# Mutating a nanobody against CutA

The target is the bacterial divalent-cation tolerance protein CutA.

Target sequence: MDPLIVFCNFPDAASASTAAEAVVAAQLAACVNILPESSSVYRWEGKVVREREVPVLIKTTSDRYTALEARLRELNPAQVPEIIAVPVWSGLPAYLQWLAGSTRPVEKP

Starting nanobody, numbered sequentially along the chain: EVQLVESGGGVVQPGGSLRLSCVASRIRIGTSVMAWYRQTPGNQRDWLATIYPGGYLKYADSVKGRFTVSRDNAKNTVYLQMNSLRPEDTALYYCRDVTYDYWGQGTLVTVSS

Here is the predicted structure of the unmutated complex.
């Protein structure tokens, strides 16, 4: 399993906070950084639009990505939410070990 | 323990209306993603509508314009207002806390002439 950073934008801080807590509690992510509100500029249905969004940085592992993506789609109100991942090329070994340990699947009772 | 209790189901004629309620305990619905689903025998649960903490709403195409999801945070209750009901809306209706994956036991809606 490889460490990932997943980028995702939410339309508001309440949705971002709720999603962050959910995915960390489910051990789909080790950590979620909720960033200050930003401006996003993009083309949608033939128009250039500007929106205020709350970006999040999600630290997870490759074996959890598909389940994480599915949950983010449920928790994000956007029709087509931004969910993209990049590999962590290098990091502090103790941190990467903690990240891997924090994303193990939860056993059901 | 967390409980979600649906109510308001019943028998109604085509074209009629019902309002379903989902009362939650030991969670705050205002900070959670809450949704309604329905299920007919032998089929998977179908997603119908979602209400988000920021107030955003989503609806399945099959119910858009006929069903409205809302909530009352003071009563810790989520509602589904169902108008213009059709026989194909006959199902067991479930409330779900999507954030933590809790489900209610369901309330039965029967639409028949």
């Amino acid at each position: 399993m490889d460490p990932l950073i997943v980028f995702c934008n939410f339309p508001d801080a309440a949705s971002a906070s709720t999603a962050a807590e959910a995915v960390v509690a489910a051990q789909l992510a080790a950590c979620v950084n909720i960033l200050p509100e930003s401006s996003s500029v993009y083309r949608w249905e033939g128009k250039v639009v500007r929106e205020r969004e709350v970006p999040v940085l999600i630290k997870t592992t490759s074996d959890r990505y598909t389940a994480l993506e599915a949950r983010l789609r449920e928790l994000n109100p956007a029709q087509v939410p931004e969910i993209i991942a990049v590999p962590v090329w290098s990091g502090l070994p103790a941190y990467l070990q903690w990240l891997a340990g924090s994303t193990r699947p939860v056993e059901k009772p | 323990e967390v409980q979600l209790v649906e109510s308001g189901g019943g028998v109604v004629q085509p074209g009629g209306s019902l309002r379903l309620s989902c009362v939650a305990s030991r969670i705050r619905i205002g900070t959670s993603v809450m949704a309604w689903y329905r299920q007919t025998p032998g089929n998977q649960r179908d997603w119908l509508a979602t209400i988000y903490p920021g107030g955003y709403l989503k609806y399945a195409d099959s119910v858009k314009g006929r069903f409205t999801v809302s909530r009352d945070n003071a009563k810790n209750t989520v509602y589904l207002q169902m108008n213009s009901l059709r026989p194909e809306d006959t199902a067991l209706y479930y409330c779900r806390d999507v954030t933590y994956d809790y489900w209610g036991q369901g309330t039965l809606v029967t639409v028949s002439s």

All structures and effects described here come from a structural model, and however plausible, they are predictions that have not been measured.

Mutant 1. The binder changes S to Y at position 32, Y to R at 52 and R to L at 96, and is predicted to bind much more weakly than the starting design, our first reference. In that reference, Y52 in CDR2 hydrogen-bonds to the backbone of target E74 and rests against target L75, N76 and P77. R96 in CDR3 forms a salt bridge with target E74, while S32 only grazes target T18. The mutant has no reliable pose, plausibly because it gives up an aromatic surface and a charge pair together.

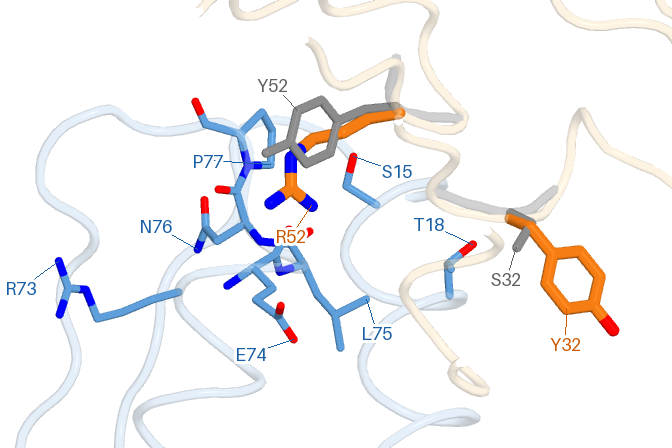
Y52R and S32Y overlaid on the reference pose near target T18 and E74 to P77, with old side chains gray, new ones orange and target residues blue. Each close-up shows one of several predicted models, with close polar atoms joined by dashes; the description keeps to bonds found in a majority of the models.

Mutant 2. Changing P to W at position 53 and Y to V at 100 weakens predicted binding. P53 sits against the target's helical A14 and T18, whereas the bulkier tryptophan reaches only A14. V100 loses the tyrosine's faint contact with target E21 and R71, and binder T31 loses its backbone hydrogen bond to target T18.

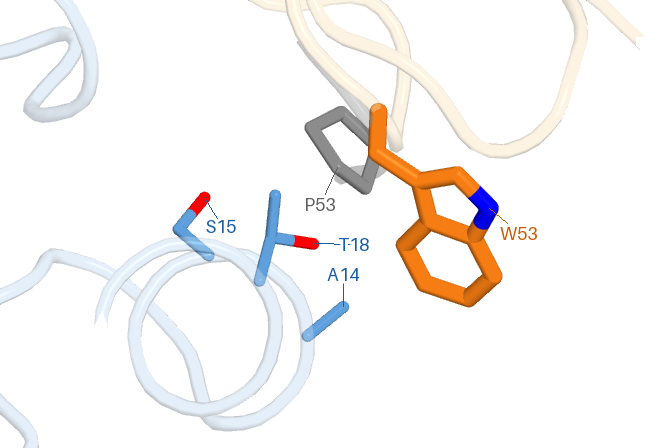
P53W beside target A14, S15 and T18.

Mutant 3. With T to V at position 31 and V to F at 98, the nanobody is predicted to bind more weakly. Both positions keep their backbone hydrogen bonds, to target T18 and R71 respectively, and F98 still lies against target E74. Binder Y100 gains contact with target A25, but binder T99 loses its backbone bond to target R71. The larger ring may displace its neighbor in CDR3.

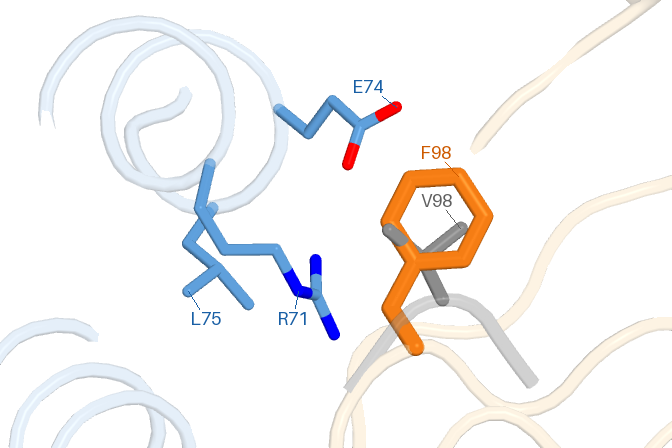
V98F with target R71, E74 and L75.

Mutant 4. S to T at position 32 and Y to F at 56 leave predicted binding about the same, so the reference stays. F56 keeps the tyrosine's packing on target P11 and P77 and adds D12, suggesting that the ring matters more than its hydroxyl here. T32 makes no lasting contact. Binder P53 leaves target A14 and T18, and binder K58 trades a hydrogen bond to the backbone of target P77 for one to R73.

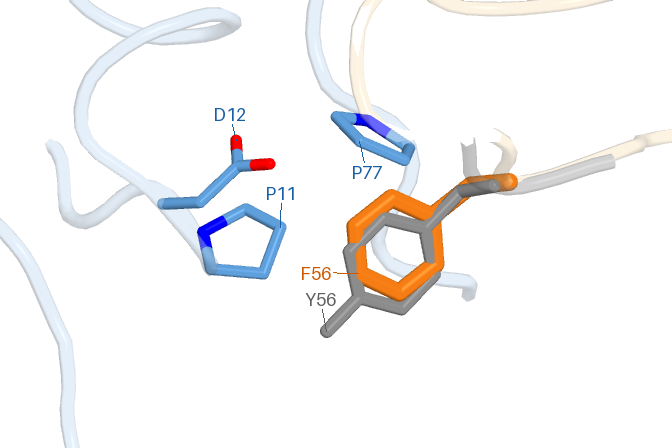
Y56F among target P11, D12 and P77.

Mutant 5. This mutant combines P to W at position 53, G to P at 54 and Y to F at 100, and is predicted to bind far more weakly. W53 touches target A14 and makes a backbone hydrogen bond with target S15, and binder Y56 gains a bond to target D12. P54 and F100 hardly reach the target. As in mutant 2, binder positions 31 and 53 lose hold of target T18. Replacing flexible glycine with proline may also strain CDR2.

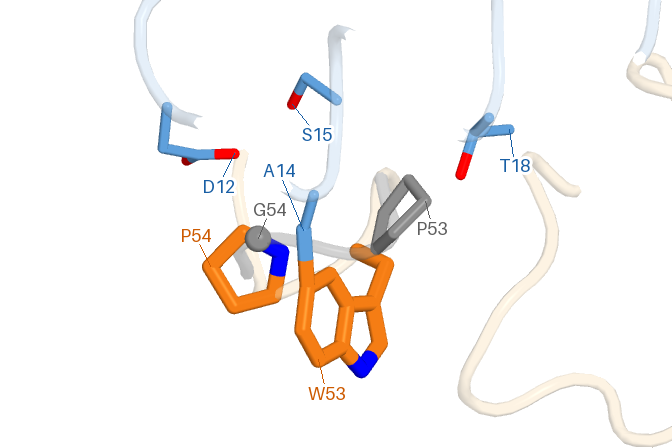
P53W and G54P near target D12, A14, S15 and T18.

Mutant 6. Much weaker binding is predicted for V to L at position 33, Y to L at 52 and G to Y at 54. In the reference, V33 and Y52 both lean on target L75, and G54 skims target D12, A14 and S15. The mutant cannot be placed with confidence. Leucine lacks the tyrosine's flat face and hydrogen-bonding group, which may contribute.

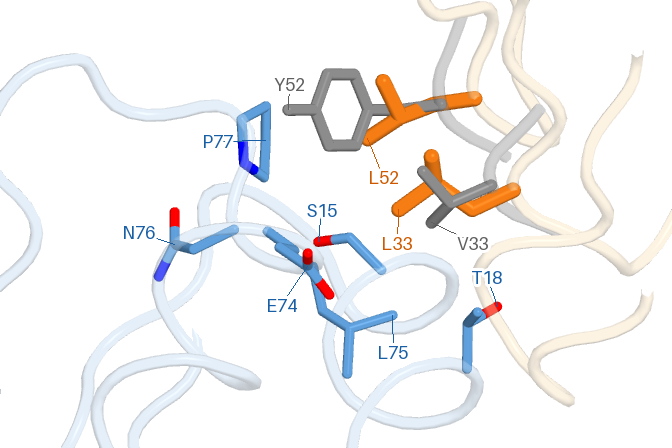
Y52L and V33L near target T18 and E74 to P77.

Mutant 7. With Y to W at position 52 and G to K at 54, the nanobody is predicted to bind more tightly and becomes the reference. W52 still covers target L75, N76 and P77, but hydrogen-bonds to the backbone of L75 instead of E74. Its broad ring and NH group seem suited to this exposed backbone. K54 packs against target A14, binder Y56 gains packing and a hydrogen bond with target D12, and binder V98 reaches target L75. Binder T31 and P53 lose their contacts with the A14 to T18 helix, so those appear dispensable. Neither mutation can be credited alone.

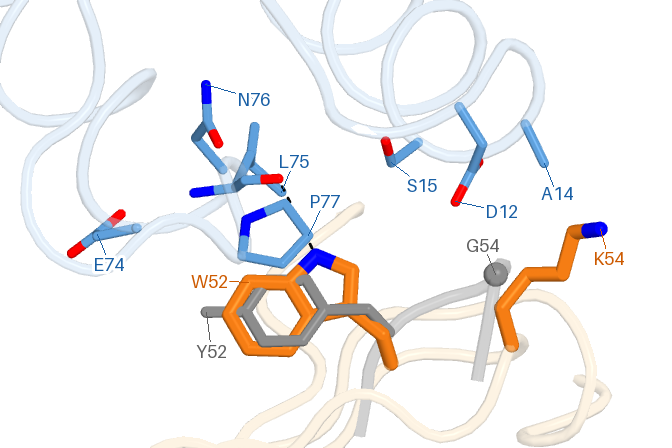
Y52W and G54K with target D12, A14 and E74 to P77.

Mutant 8. Next come K to W at position 54, Y to P at 56 and R to D at 96, and predicted binding is far weaker. No dependable pose emerges. Proline removes the ring that lay on target P11, D12 and P77, tryptophan adds bulk where K54 met target A14, and aspartate would probably repel target E74, the partner of R96.

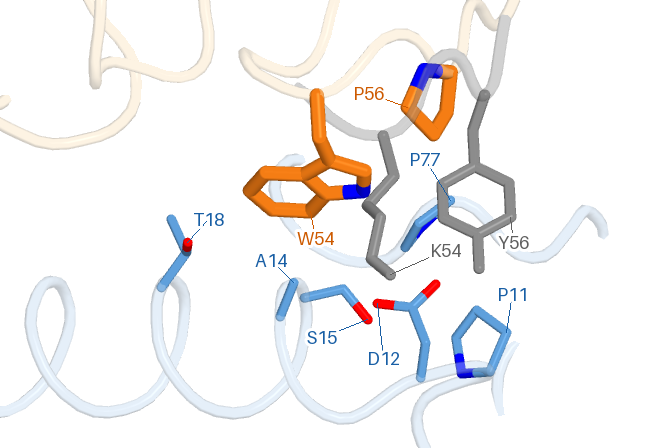
K54W and Y56P near target P11, D12, A14 and P77.

Mutant 9. The mutations are I to V at position 29, G to D at 30 and T to V at 99. This mutant is predicted to bind more tightly, and all three are carried forward. Positions 29 and 30 in CDR1 have no stable target contact before or after. V99 drops the threonine's packing on target T18 but keeps the backbone hydrogen bond to target R71. Binder K54 shifts from target A14 to D12, and binder K58 gains a bond to the backbone of target R73. The benefit may therefore be indirect.

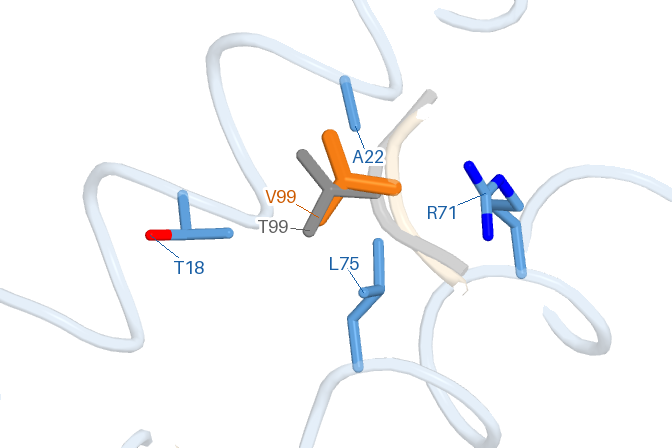
T99V with target T18, A22, R71 and L75.

Mutant 10. W to Y at position 52, Y to T at 56 and K to V at 58 give a nanobody predicted to bind much more weakly, with no trustworthy pose. In the reference, K58 hydrogen-bonds to the backbone of target R73, N76 and A78, which a valine side chain cannot do. The smaller residues at 52 and 56 also offer less surface to target P77.

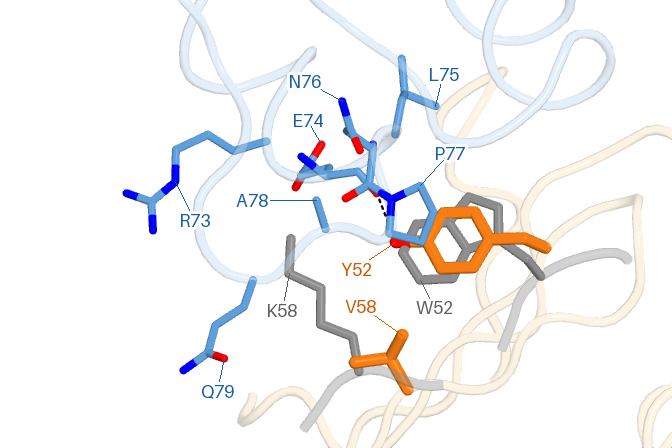
W52Y and K58V along target R73 to Q79.

Mutant 11. In CDR1, T to S at position 31, S to N at 32 and V to I at 33 yield tighter predicted binding and a new reference. Positions 31 and 32 form no persistent contacts either way, and I33 only brushes target T18 and L75, where V33 packed on L75. Binder K58 gains packing on target A78, while binder V98 leaves target L75. These contacts do not explain the gain.

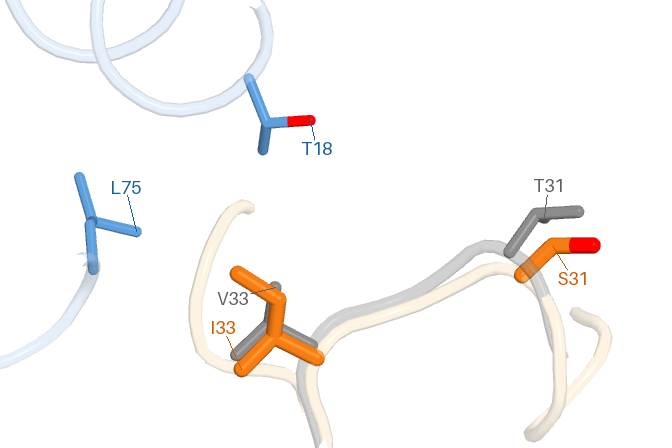
V33I and T31S near target T18 and L75.

Mutant 12. After I to V at position 33 and L to I at 57, the binder is predicted to bind more weakly. V33 loses the isoleucine's light touch on the target, and position 57 stays out of contact. Binder K58 stops packing on target A78, and binder V98 moves from target E74 to L75. This partly reverses the shifts of mutant 11, hinting that I33 helps position the contacting residues.

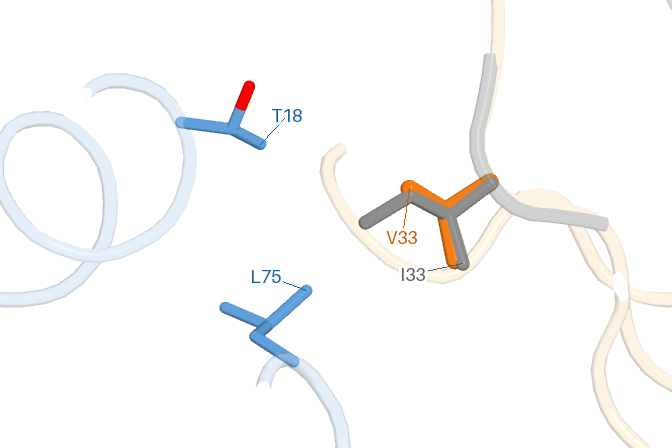
I33V beside target T18 and L75.

Mutant 13. A mutant with I to V at position 33, W to Y at 52 and K to R at 54 is predicted to bind far more weakly. R54 preserves the packing and salt bridge that K54 now has with target D12. Y52 covers the same target residues as tryptophan, but bonds to the backbone of E74 and N76 instead of L75. V33 grazes target E74 and L75. Such similar contacts leave the size of the loss unexplained.

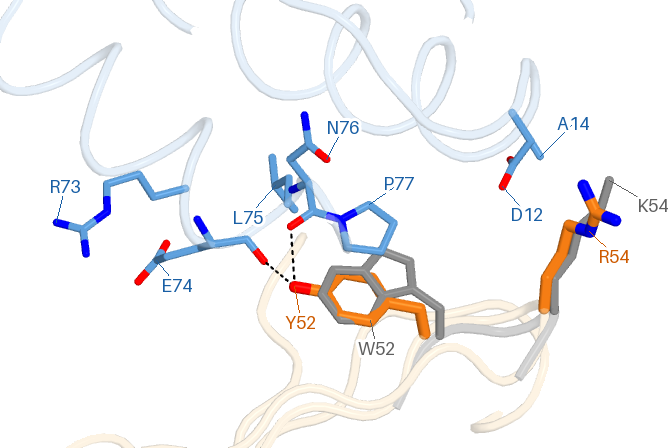
W52Y and K54R with target D12 and E74 to P77.

Mutant 14. Predicted binding becomes much weaker with K to Y at position 54 and R to H at 96. Y54 rests on target A14 instead of pairing with D12, and H96 has no consistent contact in place of the bridge to target E74. Binder K58 also loses its packing on target A78. Losing the positive charges that face these acidic residues is the likely cause.

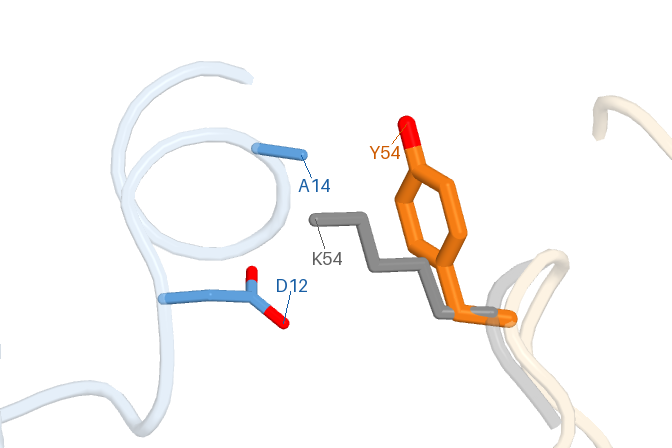
K54Y with target D12 and A14.

Mutant 15. In CDR3, R to Y at position 96, V to T at 98 and V to Y at 99 lead to far weaker predicted binding. The model finds no convincing pose. Tyrosine cannot replace the salt bridge to target E74, and the other changes may disturb the backbone hydrogen bonds that V98 and V99 make with target R71.

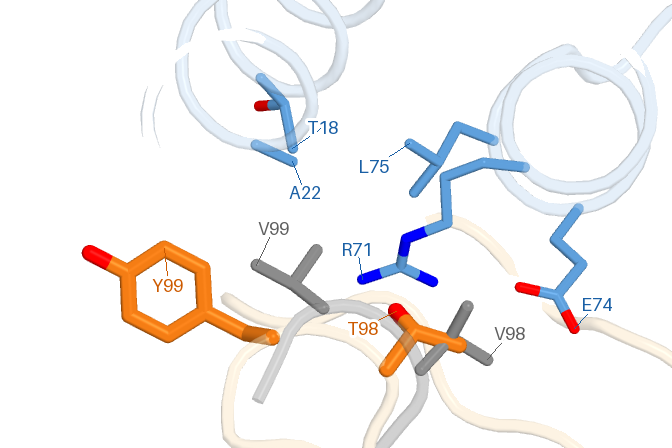
V99Y and V98T overlaid on the reference pose near target R71, E74 and L75.

Mutant 16. Carrying W to I at position 52, Y to F at 56 and K to E at 58, the nanobody is predicted to bind much more weakly, and its placement is uncertain. Isoleucine lacks the ring of W52, and F56 cannot hydrogen-bond to target D12. Glutamate cannot donate hydrogen bonds as K58 does to the backbone of target R73, N76 and A78. F56 was tolerated in mutant 4, making the other mutations likelier causes.

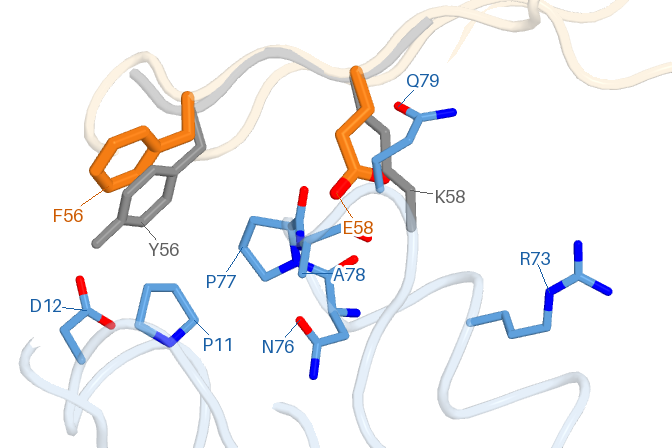
K58E and Y56F overlaid on the reference pose near target P11, D12 and R73 to Q79.

Mutant 17. Y to L at position 56, R to Y at 96 and V to P at 98 are together predicted to weaken binding greatly, and no reliable pose results. The mutations remove the ring against target P11, D12 and P77 and the charge facing target E74. Proline may also distort the backbone where V98 bonds to target R71.

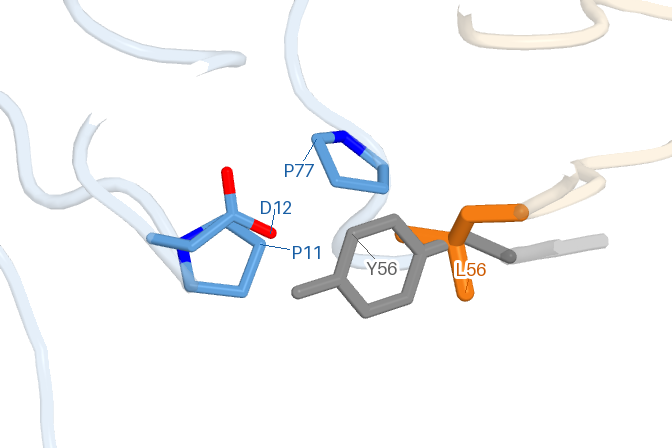
Y56L near target P11, D12 and P77.

The best design is mutant 11, which includes the mutations of mutants 7 and 9. It is predicted to bind far more tightly than the starting nanobody, and its interface is modelled with confidence.

Final sequence: EVQLVESGGGVVQPGGSLRLSCVASRIRVDSNIMAWYRQTPGNQRDWLATIWPKGYLKYADSVKGRFTVSRDNAKNTVYLQMNSLRPEDTALYYCRDVVYDYWGQGTLVTVSS

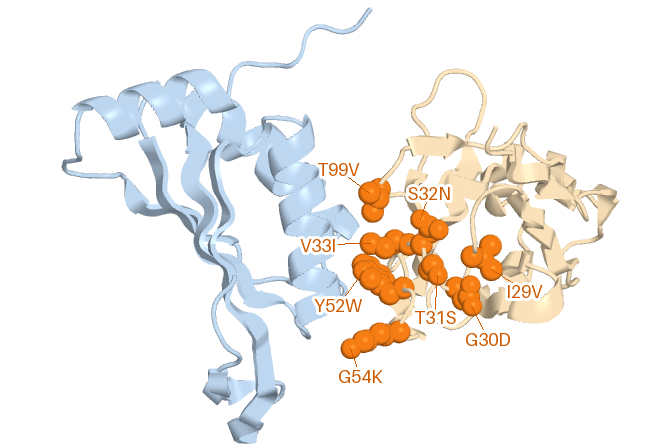
The final complex, with the target pale blue, the binder pale orange and side chains that differ from the start as orange spheres.

Against CutA, the predictions favor an interface carried by CDR2 and CDR3. Binder position 52 suits tryptophan, covering target L75 to P77. Position 56 suits an aromatic ring against target P11 and P77, with tyrosine also bonding to D12. Lysine at 54 pairs with target D12, lysine at 58 bonds to the backbone of target R73, N76 and A78, and arginine at 96 pairs with target E74 despite the like charge of target R71 nearby. Compact valines at 98 and 99 fit alongside backbone bonds to target R71, and isoleucine at 33 may help indirectly.

The predictions argue against removing the positive charges at 54, 58 and 96, giving up the rings at 52 and 56, or putting large aromatics at 53, 54, 98 and 99. Because the mutations always came in groups, each of these preferences is an inference.